Researcher: The target is a cupin from the Mycobacterium avium complex, possibly just one domain of it: MDLSTLITVTIGTTPTQIWPAGNGYEHRFLIVQNSGDTAVFVGDDSVSANGQTPALPLHPGANLTVPRRGGLCGVVESGTGTVTCLPIEA

The starting design is a 65-residue minibinder: HNFFGFSKGYPSEEEYKIFIRKLIEDAADEGLDPEEQLELMKKYGTDPAIVEIYKEELEEWKKKQ

Predicted complex (target, then binder):
């Protein structure tokens, strides 16, 4: 199965998993773009929007490349955010 | 814990380095090539400031190998 299909994830005010663990498809990296209109803070499952743990803010339109698997989470300060992901296959 | 005084536009350089270092280590731990990760960031237009920090941290990581 080709995993190049875009995946959209709605991000809330508690850590939200962007890349579900146990995805059965092989891919090496994930391109994650903030496709919403508010900053999304990304990190592991302890990510916070309050600066208590290391997190990278993705401002609207910004992107990152992260390795495959699992534990990438996002959080917004209030309301909801949106990220769009492009899996990069082997 | 007022994170709007706080209104972070961008993390400090140190916060970027911590996150980037983890990305490199995660890729290596999964058997992936951190150089390819960098090339993907360039290809998809990741913020040049982040790309430069990644390059610096990648060089430091290579010294430890």
């Amino acid at each position: 199965m080709d995993l190049s299909t875009l995946i959209t994830v709605t991000i809330g005010t508690t850590p939200t998993q962007i890349w579900p663990a146990g995805n059965g498809y092989e891919h090496r990296f994930l391109i994650v773009q903030n496709s919403g209109d508010t900053a999304v803070f990304v990190g592991d499952d302890s990510v916070s929007a309050n600066g208590q743990t290391p997190a990278l803010p993705l401002h609207p339109g910004a992107n990152l490349t992260v390795p495959r698997r699992g534990g990438l989470c996002g959080v917004v300060e209030s309301g909801t955010g949106t990220v769009t992901c492009l899996p990069i296959e082997a | 814990h007022n994170f709007f005084g706080f209104s972070k536009g961008y993390p400090s350089e140190e916060e970027y380095k911590i996150f980037i270092r983890k990305l490199i280590e995660d890729a290596a731990d999964e058997g992936l090539d951190p150089e390819e990760q960098l090339e993907l960031m360039k290809k998809y237009g990741t913020d040049p400031a982040i790309v430069e920090i990644y390059k610096e941290e990648l060089e430091e990581w290579k010294k430890k190998q």

How does it sit on the target?

Modeller: Every structure here, and every gain, loss or tie, is computed rather than measured. The binder lies mainly against the target's strands. From helix 1, Phe19 rests on target Val42, Leu56 and Leu64, Leu23 meets target Val66, and Glu30 pairs with target Arg68 and Arg69. Helix 2 runs from target Arg28 across Phe29 and Thr65 to Ile31 and Leu86. Helix 3 adds Ile50 against target Leu56. This design is our first parent sequence.

Researcher: What does D26P do in helix 1?

Modeller: It is predicted to impair binding severely. Binder Asp26 lies against target Pro67, whereas the proline candidate has no reliable placement. Proline lacks the backbone NH that a helix uses for hydrogen bonding, so it probably distorts helix 1.

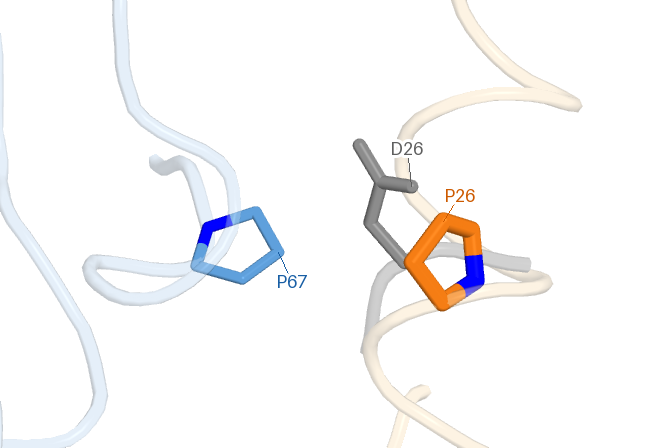
D26P beside target Pro67, with the old side chain gray, the new one orange and the target's residues blue. In every panel, a dashed line is a polar contact in that particular model; the text counts only contacts that most of the models share.

Researcher: And Y44K, in helix 2?

Modeller: The modelled interaction gets much weaker. Binder Tyr44 covers target Ile31 and Leu86, and its backbone hydrogen-bonds to target Asn63. With lysine the pose is uncertain. A flexible, charged side chain is presumably a poor substitute for a ring on that nonpolar patch.

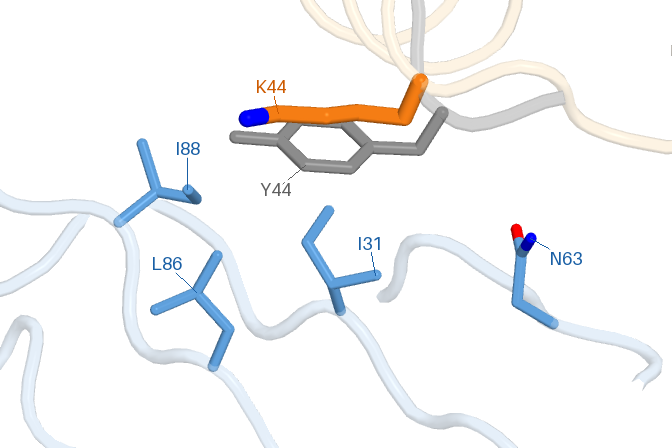
Y44K laid onto the parent's pose, with target Ile31, Asn63, Leu86 and Ile88.

Researcher: How does E36K fare, earlier in that helix?

Modeller: It is inferior by the score. Binder Glu36 forms a salt bridge with target Arg28 and leans on target Phe29. Lysine would put like charges together, a plausible cost, though the candidate has no dependable pose to confirm it.

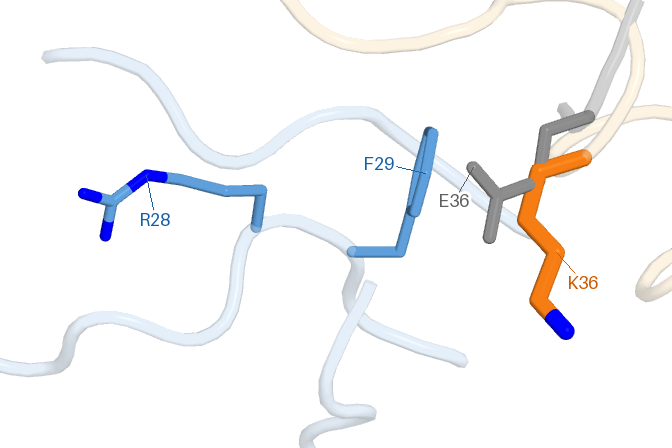
E36K with target Arg28 and Phe29.

Researcher: What about E36Q?

Modeller: This candidate is far inferior by the score, and its placement is unresolved. Glutamine keeps roughly glutamate's shape but cannot form the salt bridge to target Arg28, suggesting that the negative charge itself matters. The contacts don't explain why it fares worse than lysine.

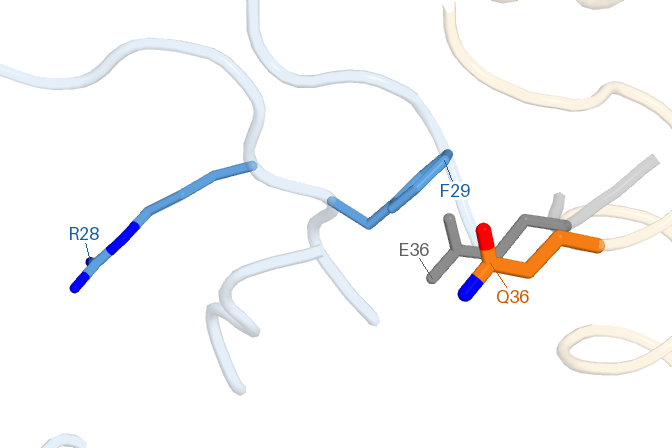
E36Q with target Arg28 and Phe29.

Researcher: What happens with T46A, in the loop after helix 2?

Modeller: Predicted binding is greatly impaired. Binder Thr46 hydrogen-bonds to target Asn63, and the alanine candidate finds no convincing pose. Removing the hydroxyl probably costs the loop a polar anchor.

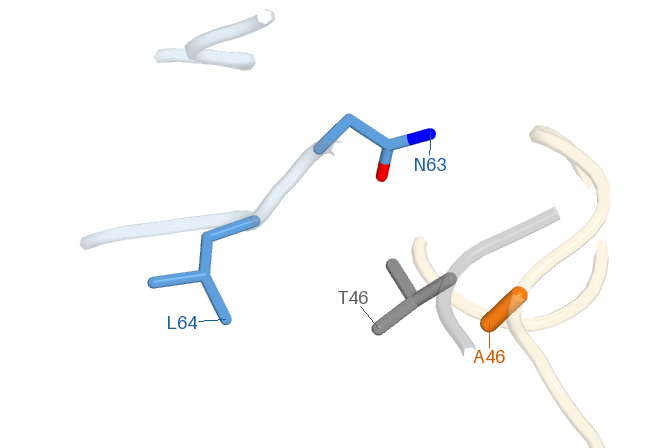
T46A laid onto the parent's pose, with target Asn63 and Leu64.

Researcher: And A27Y, in helix 1?

Modeller: The modelled interaction weakens sharply. Binder Ala27 sits against target Pro67, where there may be room for little more than its methyl group. Crowding by tyrosine is only an inference, since the new arrangement is uncertain.

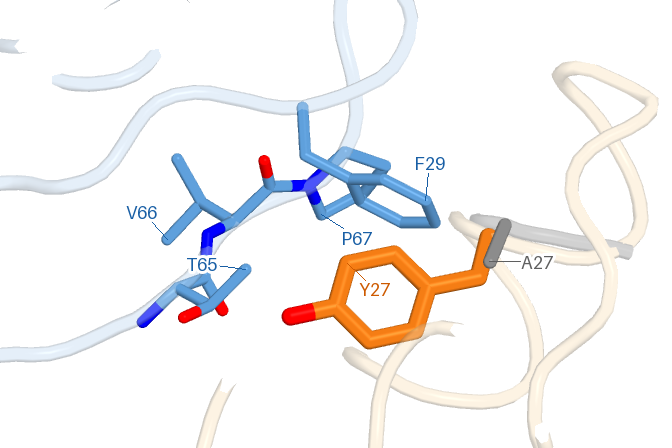
A27Y laid onto the parent's pose, with target Phe29, Thr65, Val66 and Pro67.

Researcher: What does F19D do in the same helix?

Modeller: It is predicted to impair binding greatly. The ring of binder Phe19 lies on target Val42, Leu56 and Leu64, and with aspartate no trustworthy pose emerges. Burying a charge among those nonpolar side chains would likely be costly.

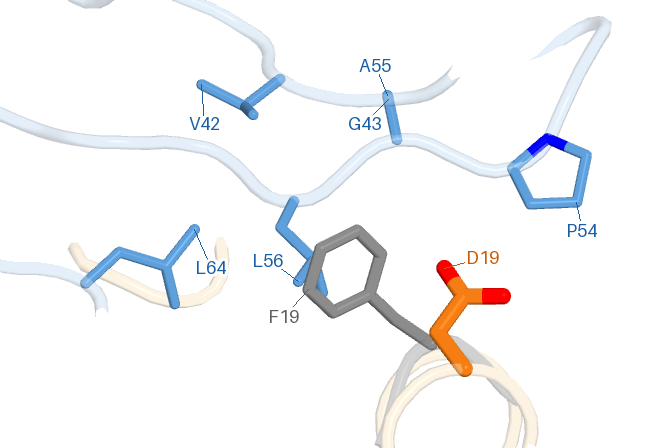
F19D with target Val42, Gly43, Pro54, Ala55, Leu56 and Leu64.

Researcher: How about L32G, between the first two helices?

Modeller: By the score, it is much inferior. Binder Leu32 nestles against target Arg28, Phe29 and Pro67, while the glycine candidate cannot be placed reliably. Glycine removes the side chain that fills this space and may also loosen the loop.

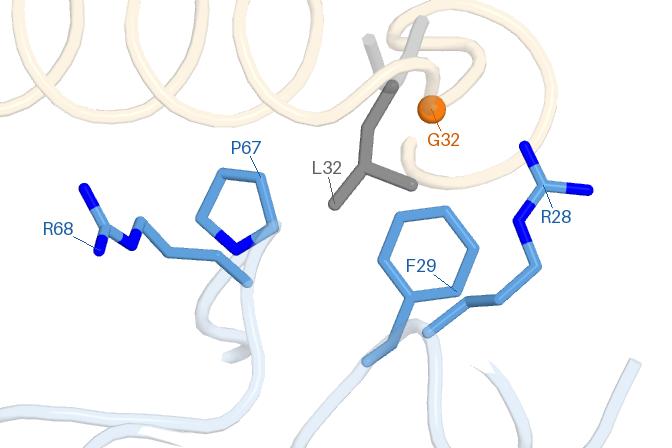
L32G with target Arg28, Phe29, Pro67 and Arg68.

Researcher: Back in helix 2, what about E36Y?

Modeller: The modelled interaction gets weaker, and the pose is unclear. A ring could in principle lie against target Phe29, but it offers target Arg28 no opposite charge. All three replacements lose the acid, which is their likeliest shared problem.

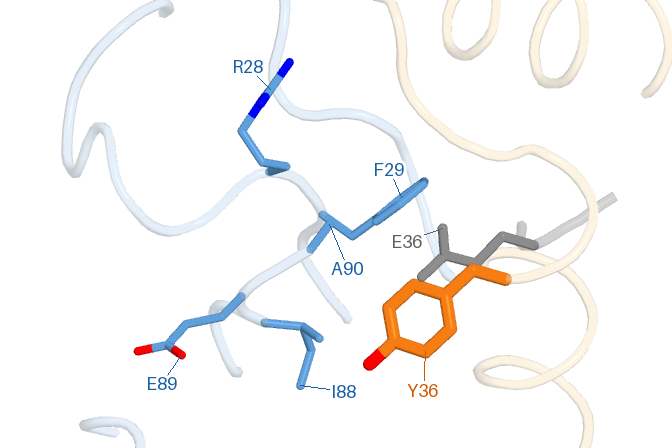
E36Y with target Arg28, Phe29, Ile88, Glu89 and Ala90.

Researcher: How does Y16L fare in helix 1?

Modeller: It is predicted to improve binding. Binder Tyr16 rests on target Leu56, which leucine only grazes. Elsewhere, binder Asp26 gains packing and a salt bridge with target Arg69, and binder Glu30 settles against target Arg68. The smaller side chain may let the helix seat differently. Y16L is carried into the parent sequence, which was unchanged until now.

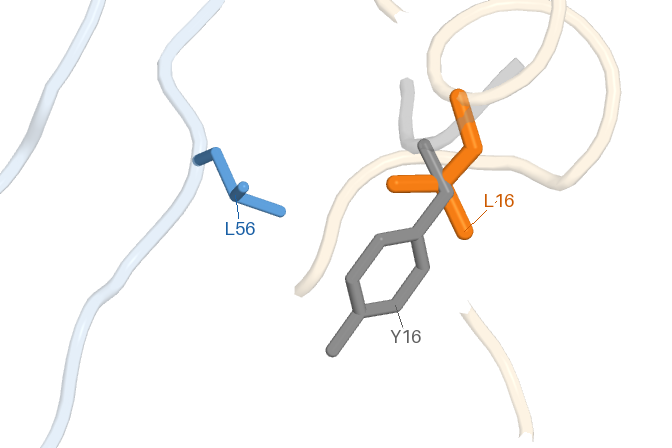
Y16L with target Leu56.

Researcher: What does L40H do in helix 2?

Modeller: The candidate is far inferior by the score. Histidine meets the same target residues as leucine: Phe29, Thr65 and Ile88. Binder Asp26 loses target Arg69 and binder Ala27 loses target Pro67, although binder Glu30 picks up that proline and a hydrogen bond to the target's Arg69 backbone. A polar ring probably suits this largely nonpolar patch poorly, even while touching it.

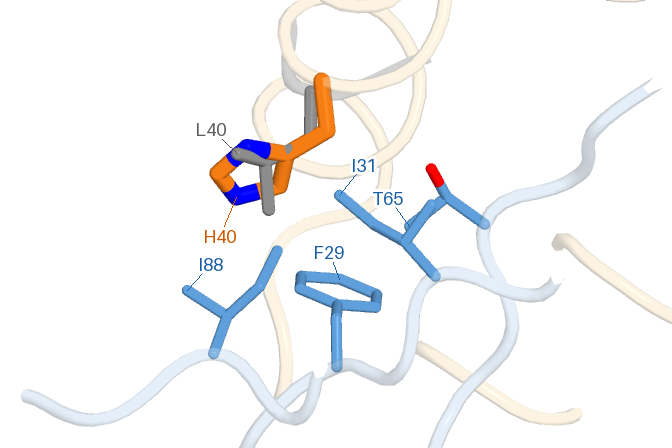
L40H with target Phe29, Ile31, Thr65 and Ile88.

Researcher: And G45H, in the following loop?

Modeller: Predicted binding is about the same. Glycine and histidine both just brush target Asn63, so the position seems peripheral. Binder Glu30 and Leu32 lose some contact with target Arg68 at no evident cost. The parent sequence keeps Gly45.

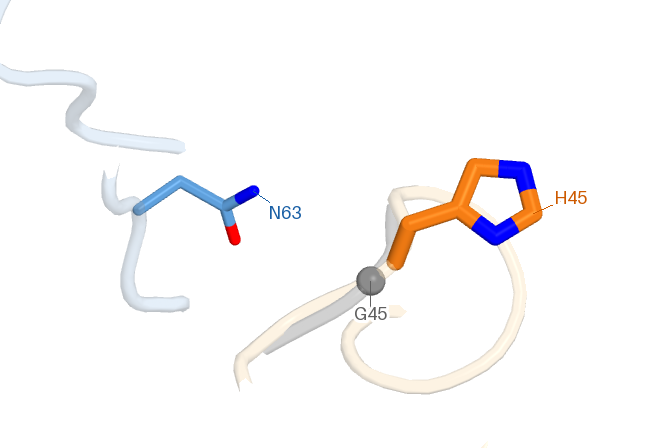
G45H with target Asn63.

Researcher: What happens with Q37W, in helix 2?

Modeller: The modelled interaction becomes far weaker. Binder Gln37 fits against target Phe29 and Thr65 and hydrogen-bonds to that threonine's backbone. The tryptophan candidate has no settled pose; its bulky ring probably cannot reproduce the amide's fit.

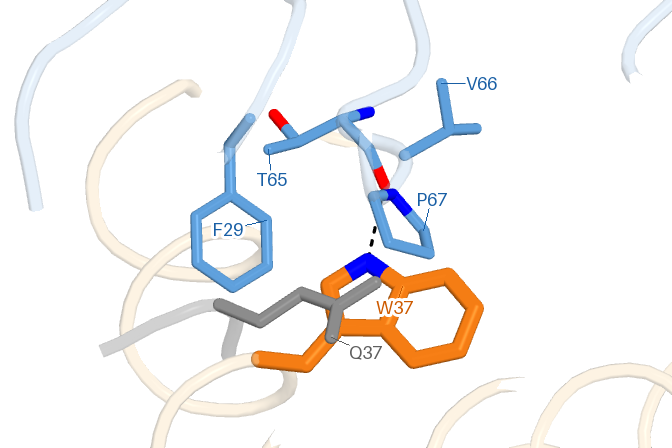
Q37W with target Phe29, Thr65, Val66 and Pro67.

Researcher: How about E15F, in helix 1?

Modeller: This candidate is superior by the score. Binder Glu15 has no consistent target contact, but phenylalanine lies along the target loop of Gly51, Gln52, Thr53 and Pro54. Binder Pro11, Leu16 and Ile18 also gain packing on target Ala55, Leu56 and Pro54, respectively, while binder Asp26 lets go of target Arg69. A flat ring can cover loop backbone and proline, and the added packing seems to outweigh the lost salt bridge. The parent sequence now carries Y16L+E15F.

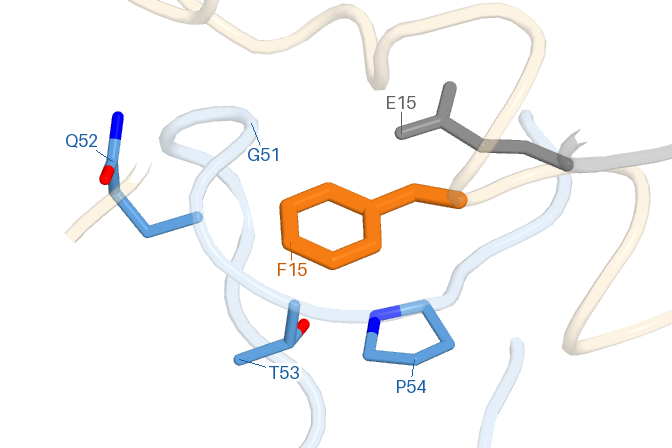
E15F with target Gly51, Gln52, Thr53 and Pro54.

Researcher: What does G9S do, in the loop before helix 1?

Modeller: It leaves the modelled interaction essentially unchanged. Binder Gly9 skims target Phe41, Ala49, Asn50 and Gly51, whereas serine hydrogen-bonds to target Glu77. Binder Pro11 gains target Phe41, but binder Glu30 loses its salt bridge to target Arg68. These shifts may cancel, and the change is not kept.

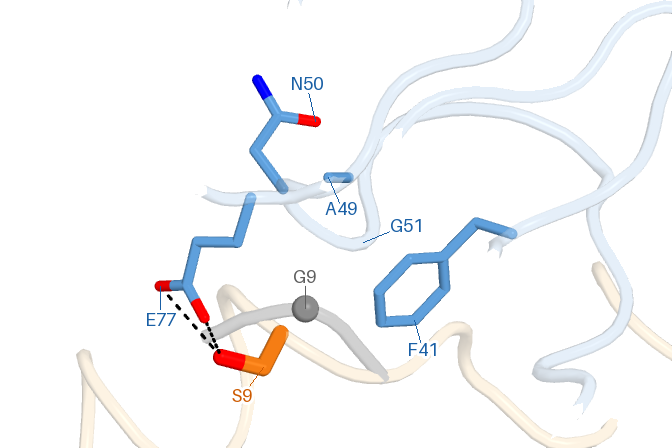
G9S with target Phe41, Ala49, Asn50, Gly51 and Glu77.

Researcher: And T46Y, in the loop after helix 2?

Modeller: It is predicted to impair binding heavily. Binder Thr46 hydrogen-bonds to both the backbone and the side chain of target Asn63. Tyrosine trades those bonds for packing on target Leu64, while binder Pro11 gains target Phe41 and binder Glu30 gains target Pro67. Taken with T46A, this suggests that the site needs a hydroxyl held close to the binder's backbone.

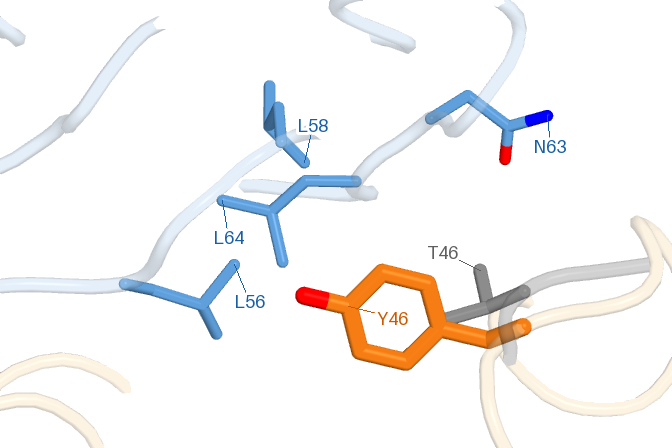
T46Y with target Leu56, Leu58, Asn63 and Leu64.

Researcher: How does Y44I fare in helix 2?

Modeller: It comes out far inferior by the score. Isoleucine keeps target Ile31 and the backbone hydrogen bond to target Asn63, which it also leans on, but no longer reaches target Leu86 or Ile88. Binder Pro11 gains target Phe41, and binder Glu30 loses its salt bridge to target Arg68. Both shifts also accompany the neutral G9S, so losing the ring's reach is the likelier cause.

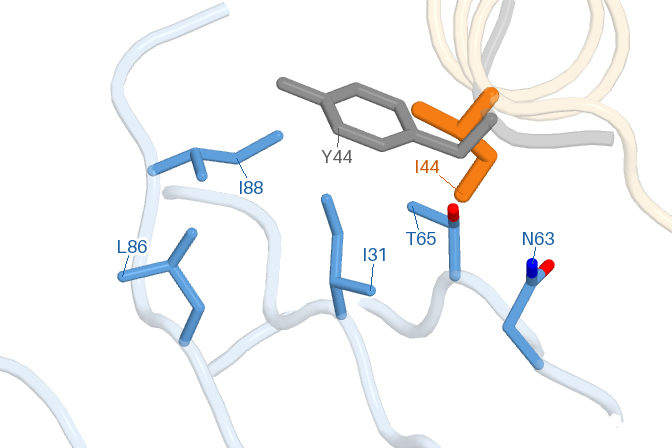
Y44I with target Ile31, Asn63, Thr65, Leu86 and Ile88.

Researcher: Which design ranks highest overall?

Modeller: The one carrying Y16L+E15F, which is far superior to the start by the score and has a confidently predicted interface. Its sequence is: HNFFGFSKGYPSEEFLKIFIRKLIEDAADEGLDPEEQLELMKKYGTDPAIVEIYKEELEEWKKKQ

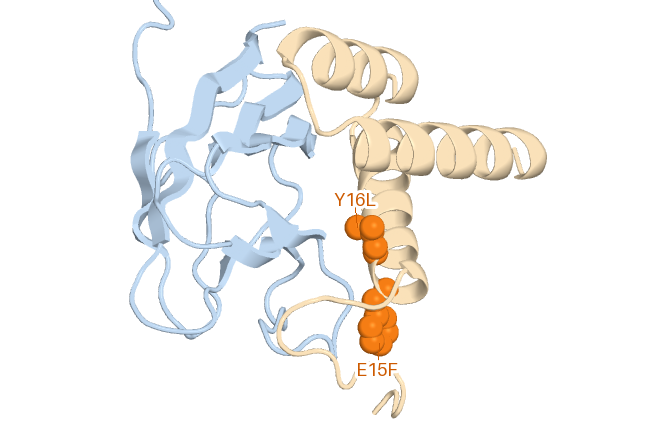
The whole final complex, with the target pale blue, the binder pale orange and the side chains of binder Phe15 and Leu16 as orange spheres.

Researcher: So what does this target want from a binder?

Modeller: The predictions favor broad nonpolar packing held in place by specific polar contacts. On binder helix 1, that means Phe15 on the target's Gly51 to Pro54 loop, leucine rather than tyrosine at 16, Phe19 on the patch around target Leu56, and a small Ala27 against target Pro67. Binder Leu32 and Leu40 supply nonpolar bulk around target Phe29, and the ring of binder Tyr44 spans target Ile31, Leu86 and Ile88.

The favored polar anchors on the binder are an acid at 36 for target Arg28, glutamine at 37 for the target's Thr65 backbone, and threonine at 46 for target Asn63. Binder positions 9 and 45 each tolerate the change tried. The predictions argue against proline within helix 1, charged or polar side chains on the nonpolar patches, large rings at 27, 37 or 46, and trimming the side chains at 32, 44 or 46.